The target is an octanoyltransferase from unclassified Gammaproteobacteria.

Target sequence: MKSLIFKYLGKRPLYSVWQEMKIFTENRDQNTKDEIWFVEHHPVFTMGMNSDATHILESSNIPILELDRGGQVTYHGPGQLVVYMMFDLKRLGISVRKFVTSIENIIIGVVKNFGIKAEGKRSAPGVYVKDKKLAAIGLRIRKHCSYHGFSLNIDMDTQPFFMINPCGYEGLEVTQLKDLCSISNKKLVSKMIEKEINYEFNYKKR

Starting binder sequence: MSDRDVTPEEFRELQREVQEKGLLSSLTEEDYDFLFDNEDTDVFLNFAPGGDPGFFIKPSNPELRNRQYDLLKSLLDKQ

Predicted starting complex, target first:
């Protein structure tokens, strides 16, 4: 029987939680239960392994952390709920394509309860409301085991996102639940995500 | 030297082009798994506010790299 452990970490430095995820993923075996971690981070810019956007941040005192993920620079800060997903996808019996789509469905399902119509994009994982990104999905998968996860903007300072726009024009716009539906209760949103995860991944075995 | 060995740099460039054209959604489940769900490939999927979605895969050996390259190249050639 498979089971899933949910952990609520509060506000933590990203570096220490990142090290914990790496250790968990490196040391897990077929008997290790999957885990979901709900966390907020202190303000931090993060960069992927192949990012070339390292010069965007000259005018900021927000720390920069290079992570073991691909892709570009992003921002995390208080009021953004980060959800780390440590799954053995082979044991779970789902493909990477299904896993990414499932994450989008979880977020869409959560915000539907607030009357918000959100959508995923076929070529671009993530969740959007009227072309503004509400949630970002970022993963690493090694030997069928995932870590990292997704972020959902709830009630945060969005100004730092403008500091990472390398094009210097109408960069990607973001939105958040507070601006869409006056929701700012992170604990409520965490519990709703937990319910959607249980439904989406069918942890009730027959 | 075989004239079919793709360099890591050539493979990175092809992956970038495939991402820019949004071609991953056209893969069969089997071909998607060959790229993203095998033990010899390290997979990075990153999507964040302020950035374009992307993937980056690192096959552990040149034979696998050549095969994955051929698969992705076939998607471009069918455009």

All structures and binding effects described here were predicted by evaluating modelled interfaces, and none was measured.

## Candidate 1: positions 32 and 38

Changing the binder's Y to V at position 32 and N to V at position 38 greatly reduced predicted binding. V32, on the second helix, still met target R97, while loop residue 38 lost its faint contact with target H144. Binder F44 also left target R69. Short, branched valine may have covered the arginine poorly, but neither substitution was tested alone.

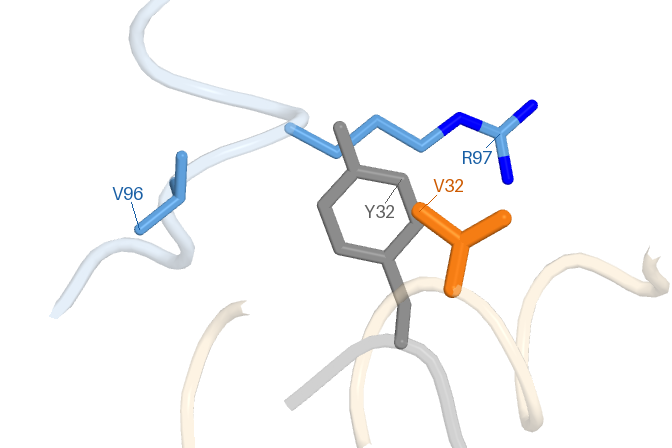
Y to V at position 32 near target V96 and R97, with the old side chain gray, the new one orange and target residues blue. Each close-up shows one of several predicted models, with close polar atoms joined by dashes; the text goes by what most predictions agree on, which may be fewer bonds.

## Candidate 2: positions 32 and 54

With Y to L at position 32 and G to D at position 54, the design ranked better and became the current lead. Leucine kept the contact with target R97, and D54, on the second strand, reached target P125, where glycine had made no steady contact. The pose shifted, bringing binder E29 against target R97 and binder N46 against target P125. Either substitution could have contributed.

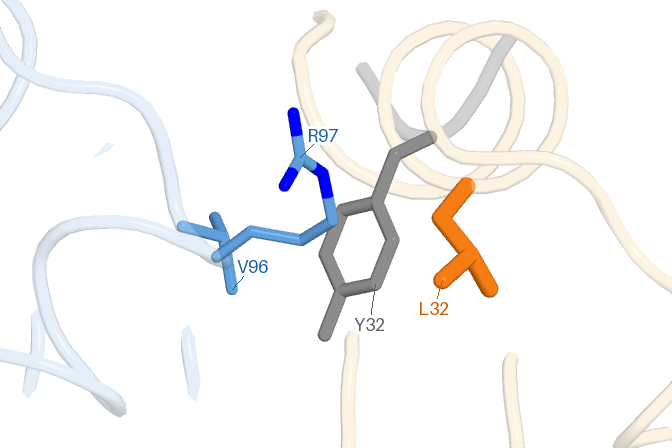
Y to L at position 32, beside target V96 and R97.

## Candidate 3: positions 38 and 45

N to A at position 38 and L to E at position 45 scored far below the current lead. No reliable pose emerged. L45, on the first strand, had rested against target V100 and L139 and paired with the L139 backbone. A charge was probably unwelcome among these hydrophobic side chains.

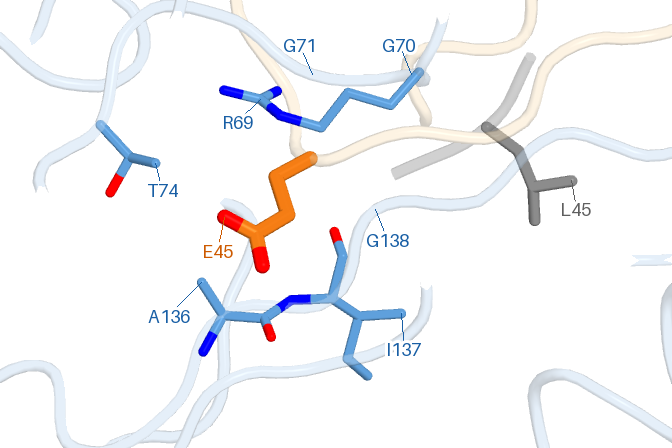
L to E at position 45, overlaid on the earlier pose near target G70, G71 and I137.

## Candidate 4: positions 32, 43, 54 and 77

This candidate combined L to I at position 32, V to I at 43, D to V at 54 and D to E at 77, and ranked much worse. Its placement was uncertain. In the current lead, L32 met target R97, V43 paired with target I141 and D54 touched target P125, while D77 had no steady partner. Even modest changes of shape may have disturbed the fit, though the cause remained unresolved.

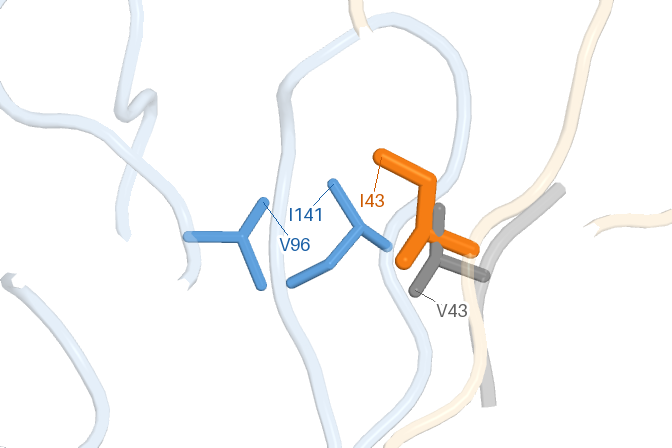
V to I at position 43, near target V96 and I141.

## Candidate 5: positions 32 and 37

Predicted binding fell sharply with L to H at position 32 and D to E at position 37. Histidine only grazed target R97, although E37 preserved the hydrogen bond to the target V96 backbone. As the pose shifted, binder E29 lost its salt bridge to target R97 and binder F36 left target V96, suggesting a loosened second helix.

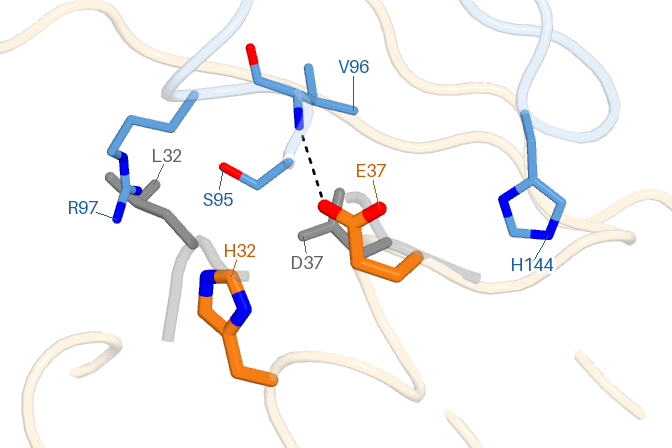
D to E at position 37 and L to H at position 32, around target S95, V96 and R97.

## Candidate 6: positions 32 and 49

L to E at position 32 and P to H at position 49 made binding far less likely, by the model. Yet E32 formed a salt bridge with target R97, and H49 added hydrogen bonds to target E104 and the K121 backbone. Meanwhile, binder E29 lost target R97, and binder V43 lost its packing against target I141. The new polar contacts may not have repaid these losses and the cost of shedding water.

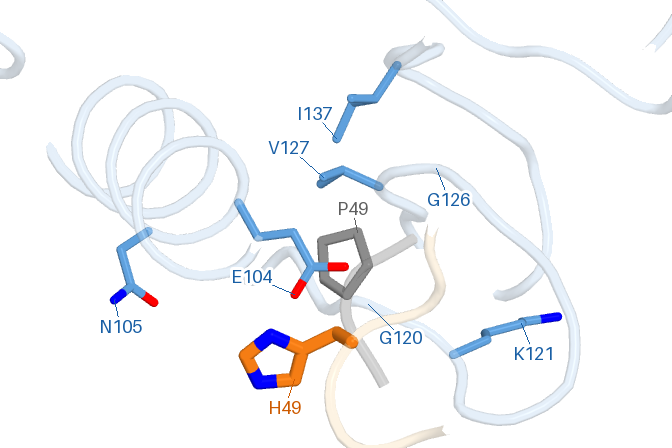
P to H at position 49, among target E104, G120 and K121.

## Candidate 7: positions 36, 45, 46 and 58

The substitutions F to M at position 36, L to Q at 45, N to T at 46 and K to R at 58 ranked far worse. M36 lost target V96, Q45 kept its backbone pairing but no longer packed against target L139, and T46 retained only a slight touch on target G71. R58 lay near target R140, so charge repulsion may have compounded the poorer packing.

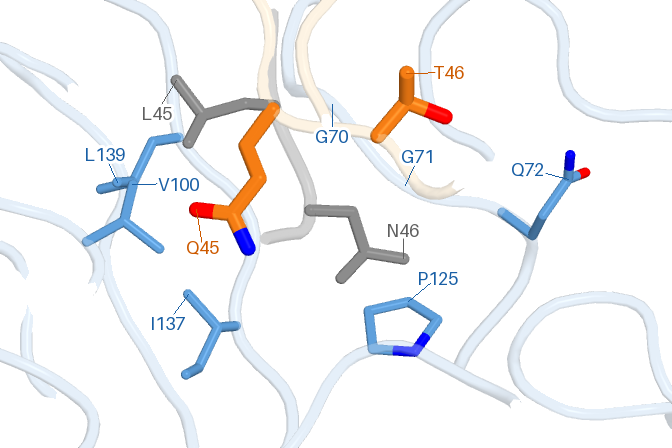
L to Q at position 45 and N to T at position 46, near target G71, V100 and L139.

## Candidate 8: positions 16, 32, 43 and 52

R to H at position 16, L to Y at 32, V to F at 43 and D to K at 52 together scored far below the current lead. Y32 gained a hydrogen bond to the target R97 backbone, and F43 reached target V96 in a shifted pose. However, H16 lost the hydrogen bond to target N50, and K52 gave up both the salt bridge and the backbone bond to target R122. Reversing the charge beside that arginine was plausibly costly.

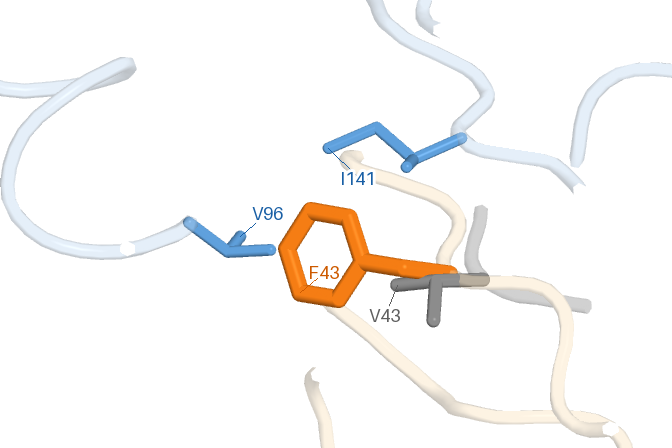
V to F at position 43, beside target V96 and I141.

## Candidate 9: positions 42 and 44

Replacing D with A at position 42 and F with L at position 44 strongly reduced predicted binding. Alanine could not keep the salt bridge to target R140. F44 had lain against target M49, D68, R69 and R140, whereas L44, in a shifted pose, faced target V96, L139 and I141. The acid and the broad ring together probably helped hold the strand in position.

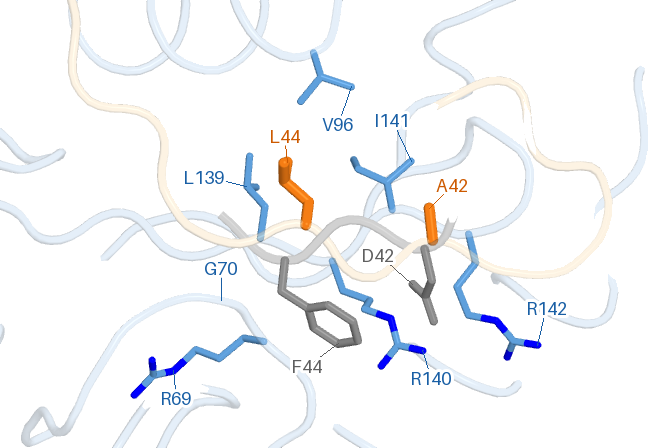
F to L at position 44 and D to A at position 42, near target R69, L139 and R140.

## Candidate 10: positions 36, 44, 45 and 49

A much worse ranking followed F to N at position 36, F to V at 44, L to I at 45 and P to L at 49. The model could not place this binder with confidence. It lacked the ring that had covered target V96 and R97 and the one beside target R69 and R140, which may have removed too much packing surface.

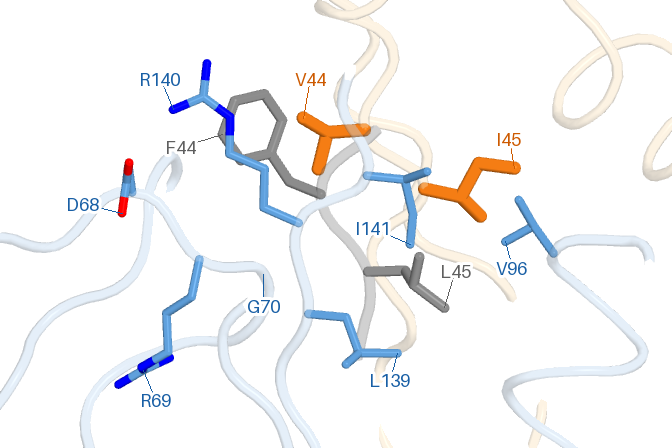
F to V at position 44 and L to I at position 45, overlaid on the earlier pose near target R69, L139 and R140.

## Candidate 11: positions 42 and 48

With D to R at position 42 and A to M at position 48, binding was far less likely, by the model. No dependable pose was found. A48 had only brushed the target loop around P125, but D42 had paired with target R140 and touched target R142. An arginine facing these arginines would be expected to repel them.

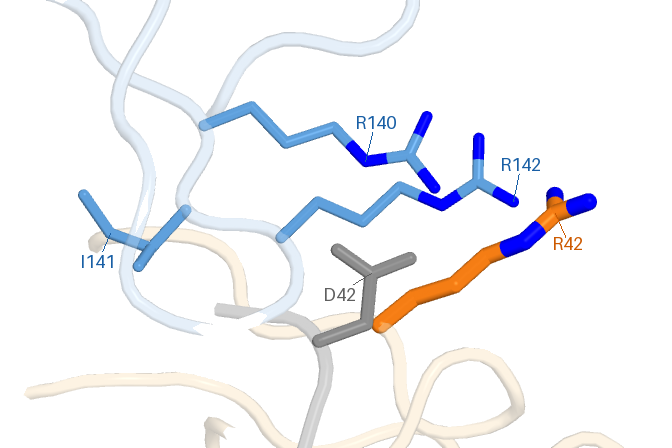
D to R at position 42, near target R140 and R142.

## Candidate 12: positions 16, 32, 37 and 44

R to H at position 16, L to Y at 32, D to M at 37 and F to M at 44 ranked far below the current lead. The binding arrangement was again uncertain. The replaced residues had engaged target N50, R97, the V96 backbone and the R69 region, respectively. Flexible methionine may have been a poor substitute for the F44 ring, but its effect could not be separated.

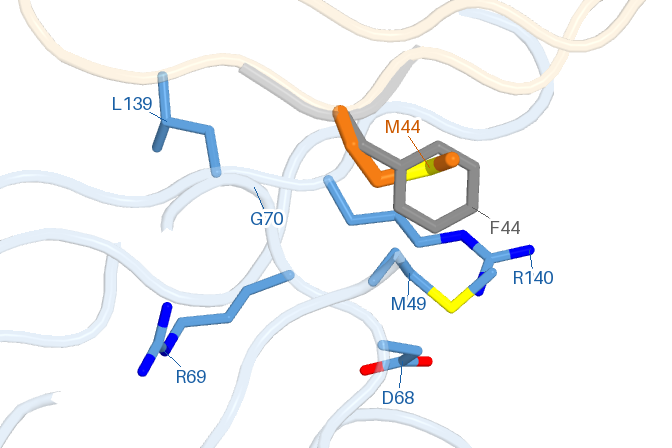
F to M at position 44, near target M49, R69 and R140.

## Candidate 13: positions 32 and 46

L to Y at position 32 and N to S at position 46 improved predicted binding, and this design became the current lead. The restored tyrosine lay against target R97. S46 left target G71, kept P125 and gained a hydrogen bond to the target I137 backbone, perhaps because its short hydroxyl side chain fitted close to the strand. Binder R12 also bonded to the target M49 backbone, although binder V43 and L45 lost packing.

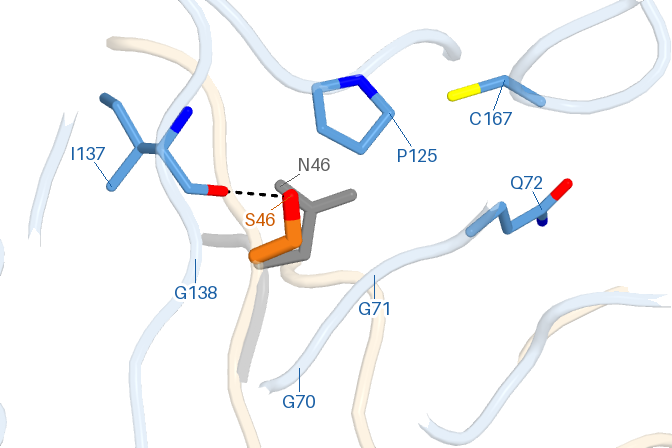
N to S at position 46, near target G71, P125 and I137.

## Candidate 14: positions 37, 47, 48 and 49

D to S at position 37, F to A at 47, A to I at 48 and P to V at 49 scored above the current lead, and all were carried forward. S37 kept the hydrogen bond to the target V96 backbone. A47 surrendered packing against target V100, I103 and L139 but added a backbone bond to target I137. I48 spread across target S123, A124 and P125, while V49 retained target E104 and G120 from proline's wider footprint. The loop may have gained more from backbone fit than it lost in bulk.

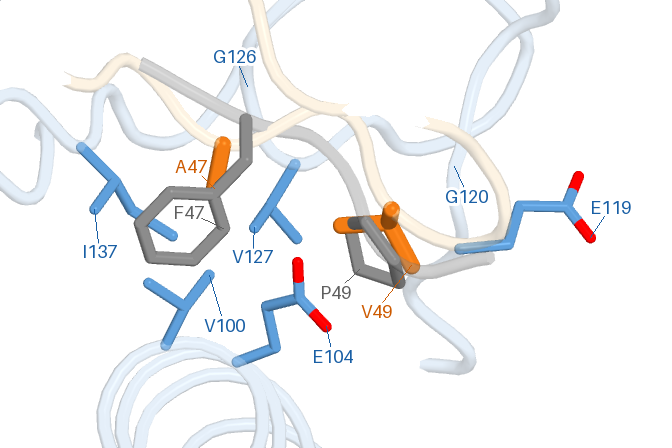
F to A at position 47 and P to V at position 49, near target E104, G120 and I137.

## Candidate 15: positions 12 and 32

Predicted binding dropped steeply with R to G at position 12 and Y to M at position 32. Glycine removed the first helix's hydrogen bonds to target N50 and the M49 backbone, while M32 still met target R97. Binder E29 and D33 gained salt bridges to that arginine, but binder S37 and S46 lost their hydrogen bonds. R12 may have steadied the wider interface.

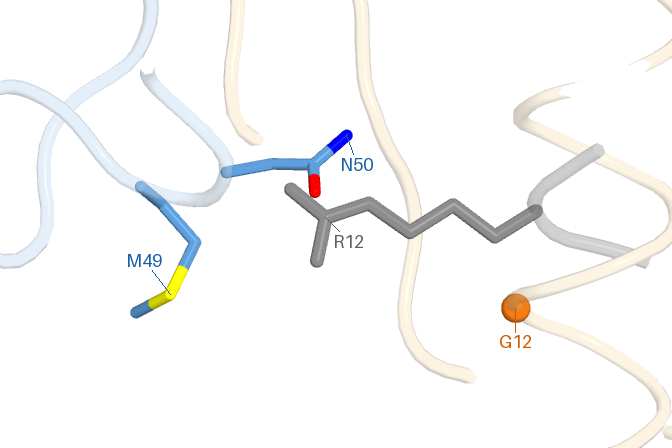
R to G at position 12, near target M49 and N50.

## Candidate 16: positions 33 and 45

The pair D to N at position 33 and L to I at position 45 ranked much worse. N33 lost a marginal contact with target S95, while I45 gained packing against target V96, V100, L139 and I141. However, binder S37 lost its bond to the target V96 backbone, and binder S46 and A47 lost theirs to target I137. The branched side chain may have gained packing at the expense of strand alignment.

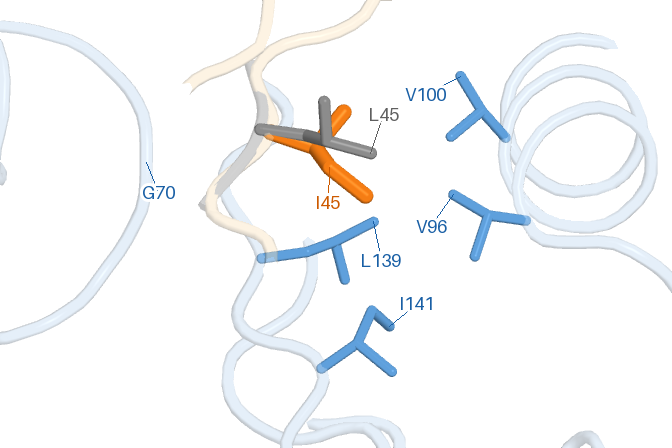
L to I at position 45, among target V96, V100, L139 and I141.

## What the predictions favored

Candidate 14 was the best overall, ranking far above the start with a confidently predicted interface. It carried S37, S46, A47, I48, V49 and D54, with the original Y32 restored.

Final binder sequence: MSDRDVTPEEFRELQREVQEKGLLSSLTEEDYDFLFSNEDTDVFLSAIVGGDPDFFIKPSNPELRNRQYDLLKSLLDKQ

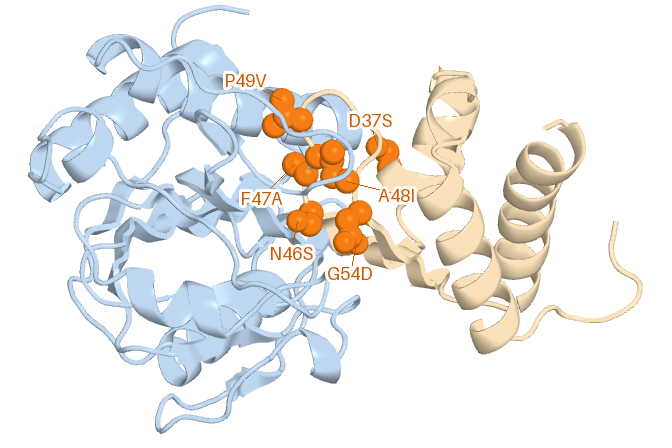
The final complex, with the target pale blue, the binder pale orange and side chains differing from the start as orange spheres.

The predictions favored a binder whose V43, L45 and A47 paired through their backbones with target I141, L139 and I137. Along that segment, they favored an acid at 42 for target R140, an aromatic ring at 44 beside target R69, leucine at 45, and small residues at 46 and 47, with S46 supplying a hydrogen bond. Hydrophobic I48 and V49 covered the target loop from G120 to P125.

On the flanks, the preferred designs placed tyrosine or leucine at binder position 32 against target R97, with F36 and a short polar residue at 37 engaging target V96. Binder R12 and D54 supplied hydrogen bonds to target N50.

The results argued against positive charge near target R140 or R122, polar residues at binder position 45, removing the F36 or F44 rings, and adding contacts at the expense of existing backbone bonds. Because substitutions always came in groups, these preferences remained inferences.